User: The target is an Smr domain-containing protein from a Lachnospiraceae bacterium.

Its sequence is: MEERIKLVLSETDVERMDFTVEDVVTVNVHGLSRSAMVRLLKNVACICRQSFTMRIIHGFNHGTILKDTVRTEGIFSRTYKIVPDQTNPGVTMLVFA

The starting minibinder is: NPLTEQYWEDDYAYTMGMKEKNERLIKKLEAMDSSKKRDATIEFLNYFLGILKGELAKLEAQQ

Computed backbone of the complex, before any changes:
């Protein structure tokens, strides 16, 4: 996953990411517009074709647009589950089949 | 999902930049000798290039 992401995505986009947890791509989307976030996350889902978890750090303090968008069903064409983090309201897991 | 014309232009430029980068990477790899890794990388890049072309077509249709 990491190698292919770094091959095709910009350095700026890759700097938002963490690959230290096996089969998990962590993406910090703070400061992105709704459209820029959706574009980035869709690209990650297309690049990582196998089963994986996308761990999205979106925040919750200054509006909920990013959180609400990520937690909306049907944004991605792949089969996945939306799993809000139980202890951190600024984090959502997308579990791709 | 509606975008403002400003966000449409930013989306288009971003996606086109990725497409052009992908095309350059494919040409660079095609100039190398064949190997399992080279061939797998070209397959992936052609796959992702197809997705990028589809996104550009959608953006062009939104004007």
């Amino acid at each position: 996953m990491e190698e292919r992401i770094k091959l095709v995505l910009s350095e700026t986009d890759v700097e938002r990411m963490d690959f230290t947890v096996e089969d998990v791509v962590t993406v910090n989307v703070h400061g992105l517009s709704r459209s820029a976030m959706v574009r980035l996350l869709k690209n990650v889902a297309c690049i990582c074709r196998q089963s994986f978890t996308m761990r999205i750090i979106h925040g919750f303090n200054h509006g909920t647009i990013l959180k609400d968008t990520v937690r909306t069903e049907g944004i991605f064409s792949r089969t996945y589950k939306i799993v809000p983090d139980q202890t951190n309201p600024g984090v959502t897991m997308l579990v791709f089949a | 999902n509606p975008l403002t014309e400003q966000y449409w232009e930013d989306d288009y430029a971003y996606t086109m930049g990725m497409k052009e980068k992908n095309e350059r990477l494919i040409k660079k790899l095609e100039a190398m000798d064949s190997s399992k890794k080279r061939d797998a990388t070209i397959e992936f890049l052609n796959y992702f290039l197809g997705i990028l072309k589809g996104e550009l077509a959608k953006l062009e249709a939104q004007q």

What site does the binder cover?

Reply: A mostly helical surface, where target Leu7, Val8, Cys46 and Ile47 form a hydrophobic patch bordered by polar residues such as Arg39, Lys42, Asn43 and Arg49. The binder's first helix contributes Asp11, Tyr14, Lys21 and Leu25, and its second lays Phe44, Leu45, Tyr47, Phe48 and Ile51 across the patch. All structures and effects here are computed predictions, untested by experiment. Each candidate is compared with the parent sequence, the best design so far.

User: What happens with Leu3Ile and Leu45Ser?

Reply: Predicted affinity decreases. Binder Leu45 rests against target Leu7, whereas serine only grazes Leu7 and Val8, and the binder shifts, rearranging other contacts. Binder position 3 has no lasting contact either way, so lost hydrophobic packing is the likelier cause.

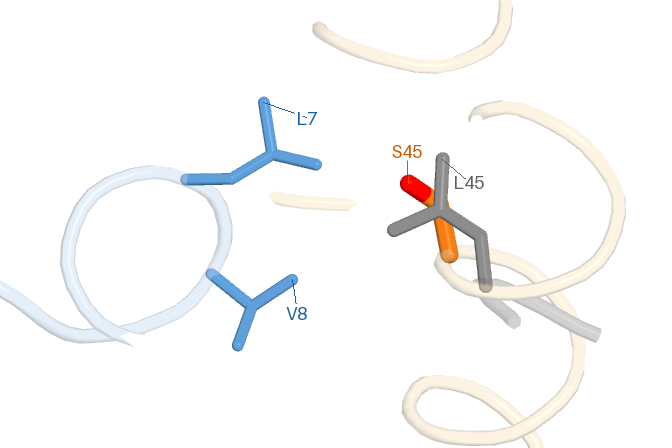
Leu45Ser near target Leu7 and Val8, with the old side chain gray, the new one orange and target residues blue. Each close-up shows one of several predicted models, with close polar atoms joined by dashes; only those that persist from model to model count as bonds in the text.

User: And Asn1Asp with Lys21Val?

Reply: Computed binding goes down. Binder Lys21 hydrogen-bonds to the backbone of target Leu7 and Leu9, which a short, nonpolar valine cannot do. Binder position 1 stays off the interface.

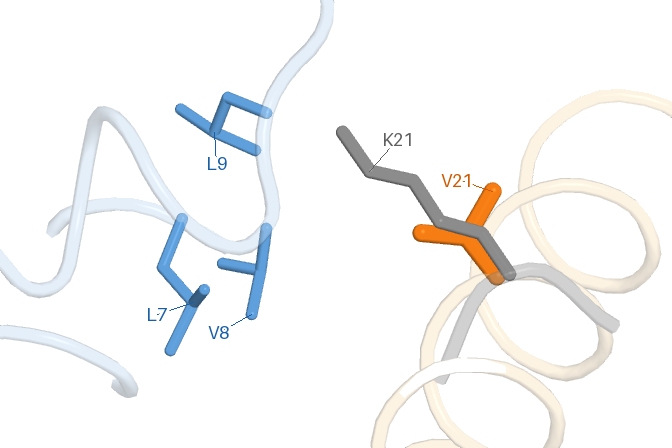
Lys21Val beside target Leu7, Val8 and Leu9.

User: What about Tyr7His and Leu25Tyr?

Reply: This candidate is less likely to bind, by the model. Histidine meets target Ser35 more fully than tyrosine does, and binder Tyr25 keeps leucine's contact with target Leu7. However, binder Lys21 loses its hydrogen bond to that target residue, perhaps disturbed by the larger ring.

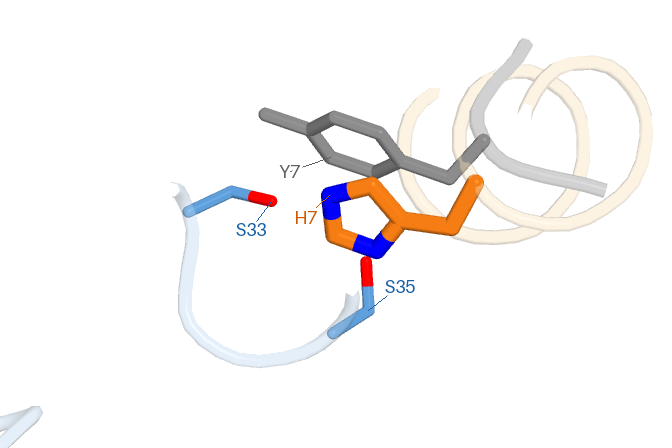
Tyr7His with target Ser33 and Ser35.

User: How do Tyr47His and Phe48Asn fare?

Reply: Predicted affinity decreases sharply. In the parent sequence, Tyr47 hydrogen-bonds to the backbone of target Cys46, and Phe48 covers target Val8, Asn43, Cys46 and Ile47. The candidate cannot be placed reliably, so its contacts are unknown, but smaller polar side chains plausibly suit this patch poorly.

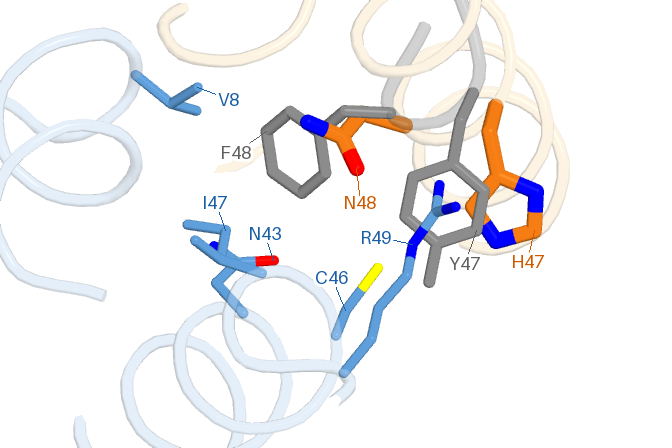
Phe48Asn and Tyr47His with target Val8, Asn43, Cys46, Ile47 and Arg49.

User: Lys21Tyr with Phe44Trp?

Reply: The pair is predicted to be very damaging. It replaces lysine's backbone bonds and a ring fitted among target Arg4, Val8 and Ile47. Both replacements may be too bulky, but no dependable structure emerges to show it.

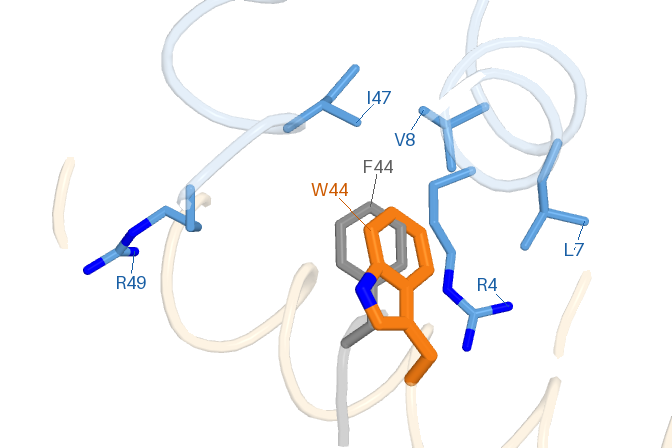
Phe44Trp among target Arg4, Leu7, Val8 and Ile47.

User: What about Tyr14Glu and Phe44Ala?

Reply: Computed binding goes down steeply, and the binder's placement is again uncertain. Alanine removes the ring at 44, while glutamate replaces a tyrosine that hydrogen-bonds to target Asp13 and leans on Arg39. Lost packing and repulsion from that aspartate could both contribute.

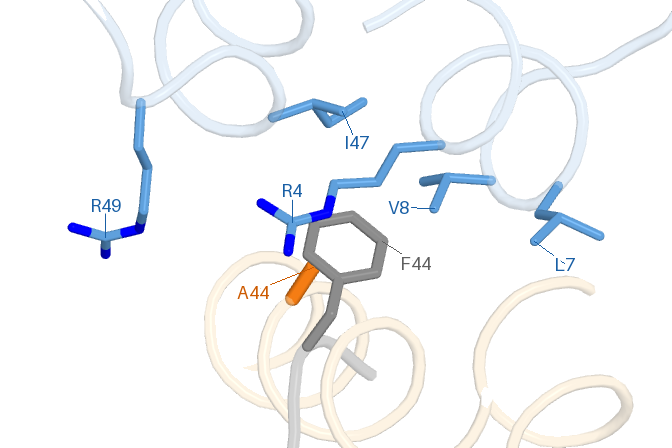
Phe44Ala among target Arg4, Leu7, Val8 and Ile47.

User: And Asn1Met with Tyr47His?

Reply: This candidate is far less likely to bind, by the model. Histidine still lies against target Arg49 but lacks tyrosine's hydrogen bond to the Cys46 backbone. Binder position 1 remains uninvolved, which points to that missing bond.

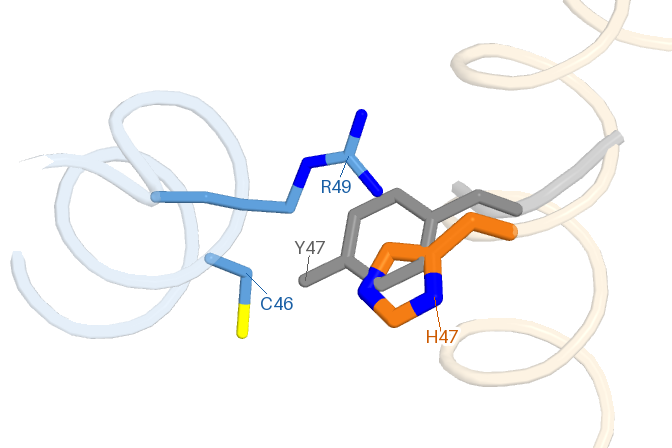
Tyr47His beside target Cys46 and Arg49.

User: What do Asp11Gln and Tyr47Phe do?

Reply: They are predicted to destabilize the complex. Glutamine touches target Arg39 without aspartate's salt bridge, and phenylalanine has no hydroxyl to offer target Cys46. Binder Glu43 also loses its salt bridge to target Arg49. Binder Met18 gains contact with target Leu9, apparently too little to compensate.

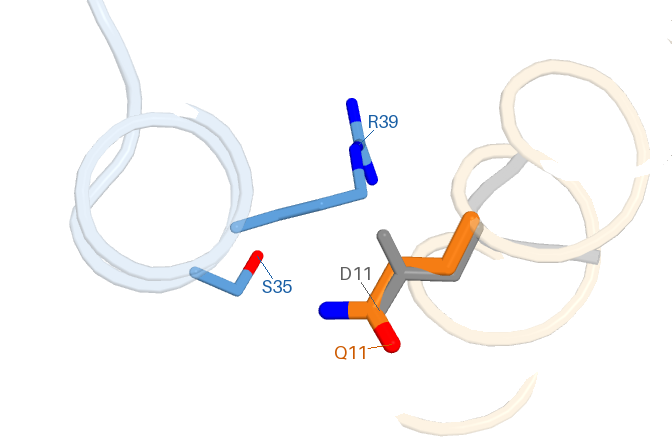
Asp11Gln with target Ser35 and Arg39.

User: Tyr7Glu and Glu43Asp?

Reply: These are predicted to be tolerated, without gain, so the parent sequence stays. Binder Glu7 settles against target Ser35, which tyrosine only brushes, while the shorter Asp43 loses the bridge to target Arg49. The effects may be small or may cancel.

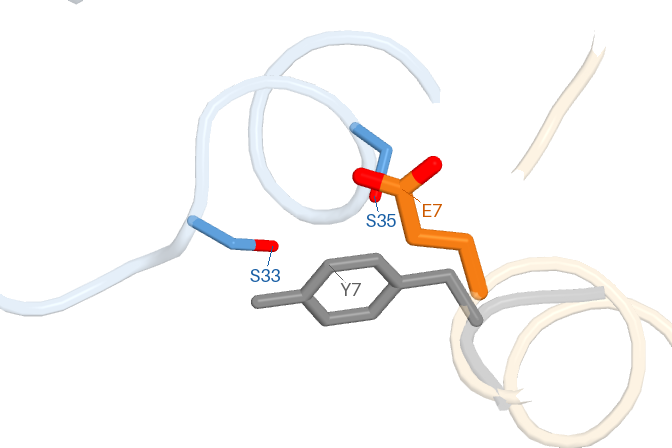
Tyr7Glu with target Ser33 and Ser35.

User: How about Lys21Ile and Thr41Tyr?

Reply: Predicted affinity decreases greatly. Isoleucine cannot supply lysine's hydrogen bonds, and tyrosine adds bulk where threonine just reaches target Leu7. Without a trustworthy structure, crowding is only a guess.

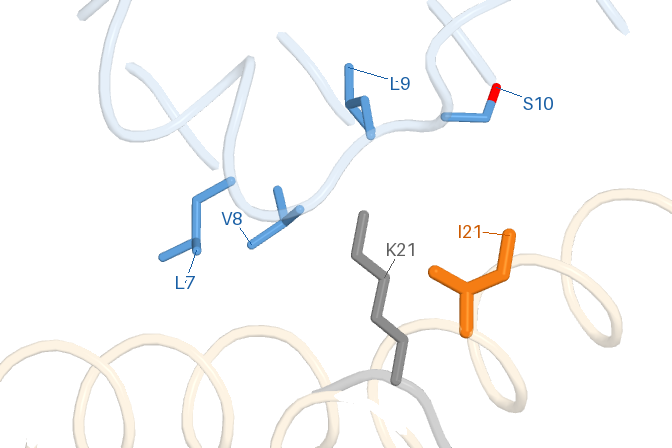
Lys21Ile beside target Leu7, Val8, Leu9 and Ser10.

User: And Tyr7Glu with Ile51Phe?

Reply: Computed binding goes up, and this candidate becomes the parent sequence. Binder Ile51 contacts only target Cys46, but phenylalanine spreads across Lys42 and Asn43 too. Binder Tyr47 now also presses on target Cys46, although binder Lys21 loses its bond to target Leu9. The new glutamate meets target Ser35, as it does in the earlier neutral candidate, so the broader ring seems the likelier contributor, though neither change is isolated.

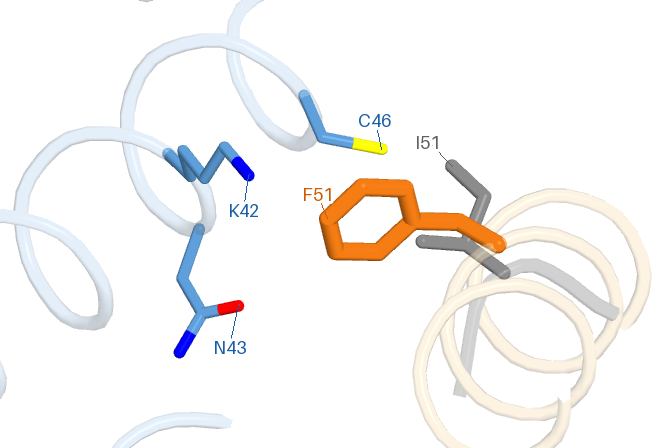
Ile51Phe with target Lys42, Asn43 and Cys46.

User: From there, what about Glu7Met and Tyr47His?

Reply: Predicted affinity is about unchanged, and neither is kept. Methionine loosens the contact with target Ser35. This time histidine preserves both the hydrogen bond to target Cys46 and the contact with Arg49, perhaps helped by binder Phe51. That suggests the bond matters more than which ring donates it.

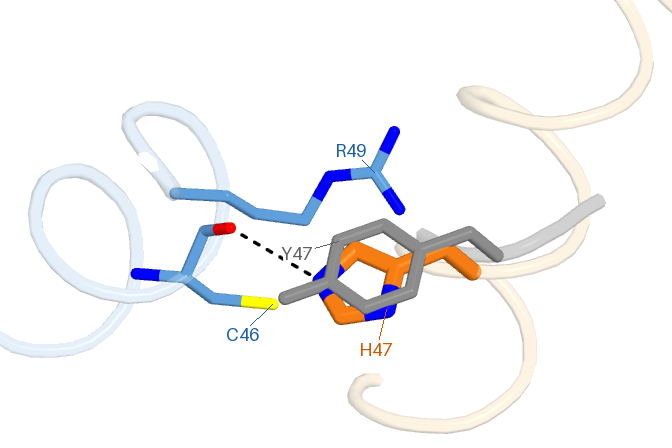
Tyr47His beside target Cys46 and Arg49.

User: Glu43Asp with Phe51Leu?

Reply: The pair is predicted to be damaging. Leucine retains target Cys46 but gives up Lys42 and Asn43, and binder Tyr47 and Phe48 lose packing against that cysteine. Aspartate drops the bridge to target Arg49, a loss tolerated earlier, so the missing ring probably matters more.

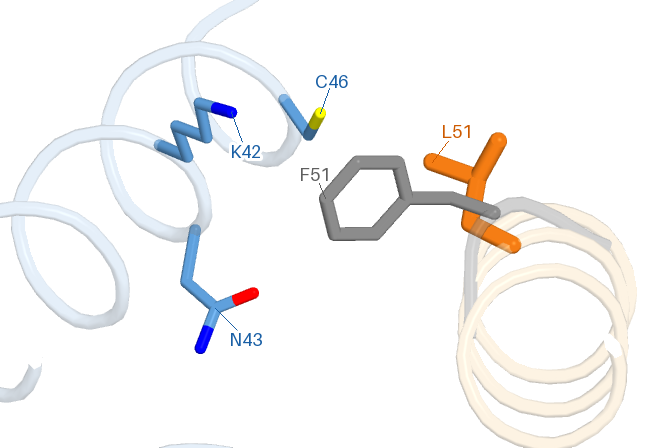
Phe51Leu with target Lys42, Asn43 and Cys46.

User: What follows from Pro2Lys and Met18Leu?

Reply: Computed binding holds level, and the parent sequence stands. Binder position 2 makes no lasting contact. Leucine trades methionine's packing against target Asn43 for light touches there and on Val8 and Leu9.

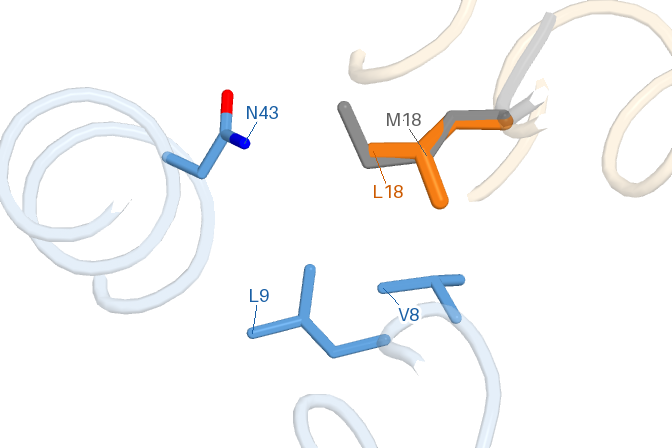
Met18Leu near target Val8, Leu9 and Asn43.

User: And Leu3Glu with Lys58Glu?

Reply: This candidate is about as likely to bind, by the model, and is not adopted. Binder position 3 goes from skimming target Ser35 to a salt bridge with Arg34, and binder position 58 newly grazes target Lys42. These contacts look favorable and do not explain the flat result.

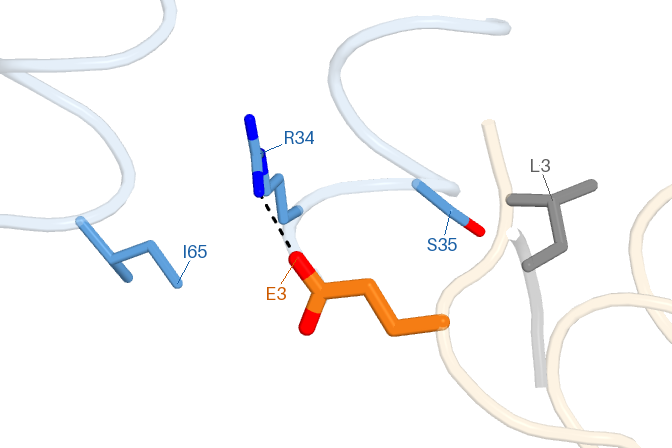
Leu3Glu with target Arg34, Ser35 and Ile65.

User: Glu9Lys and Asp10Glu?

Reply: They are predicted to be tolerated but are not carried forward. Binder position 9 stays off the target, and either acid at 10 only brushes target Arg39.

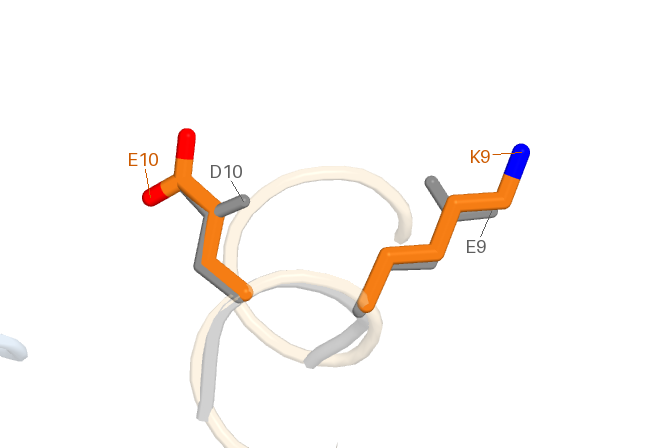
Asp10Glu and Glu9Lys, with no target residue near enough to draw.

User: What about Asp11Trp and Phe48Tyr?

Reply: Together they are predicted to be advantageous, and both enter the parent sequence. Tryptophan gives up the salt bridge to target Arg39 but lies across Ser35, Val38, Arg39 and Lys42; arginine and lysine have long carbon chains that can support a ring. Binder Tyr48 keeps phenylalanine's hydrophobic contacts and adds a hydrogen bond to target Asn43. Nearby, binder Met18 moves onto target Val8 and Leu9, and binder Lys21 bonds to that valine's backbone. Either change, or both, could account for the gain.

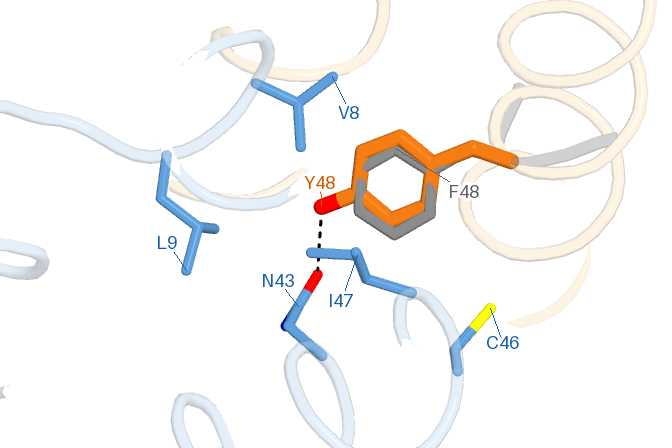
Phe48Tyr among target Val8, Leu9, Asn43, Cys46 and Ile47.

User: How do Glu43Arg and Phe44Tyr fare?

Reply: They are predicted to destabilize the complex severely. Arginine ends the salt bridge to target Arg49 and may repel it. Binder Tyr44 keeps target Arg4 and bonds to the Ile47 backbone, but loses phenylalanine's packing with Leu7 and Ile47, plausibly a poor trade on a hydrophobic surface.

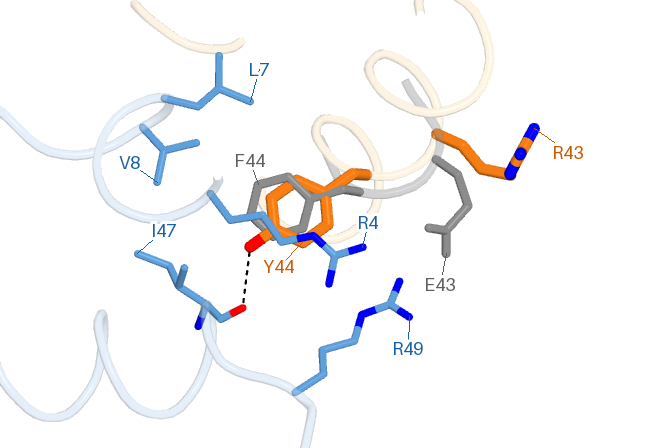
Phe44Tyr and Glu43Arg with target Arg4, Leu7, Ile47 and Arg49.

User: And Lys21Phe with Leu45Met?

Reply: Predicted affinity decreases. Methionine maintains leucine's contact with target Leu7. Phenylalanine merely skims that residue, abandoning lysine's hydrogen bond and packing at target Val8, which is probably the greater cost.

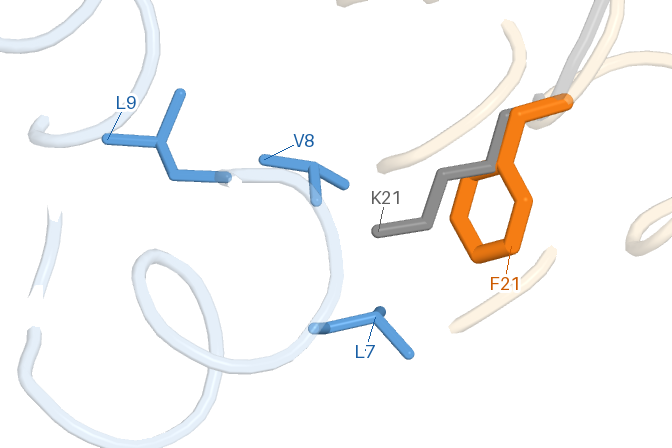
Lys21Phe beside target Leu7, Val8 and Leu9.

User: Which design is best overall?

Reply: The one carrying Tyr7Glu, Asp11Trp, Phe48Tyr and Ile51Phe. Its modelled interface is confident, and its predicted binding is far better than the starting design's.

Its sequence is: NPLTEQEWEDWYAYTMGMKEKNERLIKKLEAMDSSKKRDATIEFLNYYLGFLKGELAKLEAQQ

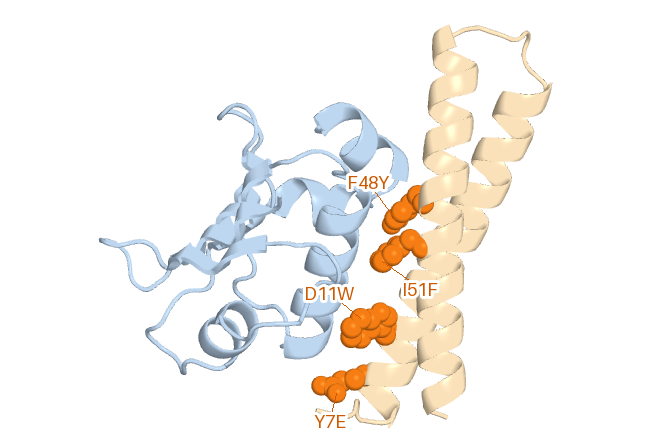
The final complex, with the target pale blue, the binder pale orange and side chains that differ from the start as orange spheres.

User: What does this target want from a binder?

Reply: The predictions favor broad aromatic contact backed by hydrogen bonds. On the binder, that means tryptophan at 11 over target Arg39, phenylalanine at 44 against target Leu7 and Ile47, tyrosine at 48 reaching target Asn43, and phenylalanine at 51 spanning target Lys42, Asn43 and Cys46. They also favor lysine at 21 and a ring such as tyrosine at 47 to bond with the target's backbone, leucines at 25 and 45 around target Leu7, and keeping binder Tyr14 by target Asp13.

Since the changes come in pairs, individual effects remain inferences. Still, the predictions argue against hydrophobic or aromatic replacements at 21, resizing or adding polarity at 44, small polar residues at 45 or 48, and losing the hydrogen bond at 47. Changes at peripheral binder positions such as 2, 9, 10 and 58 appear to matter little.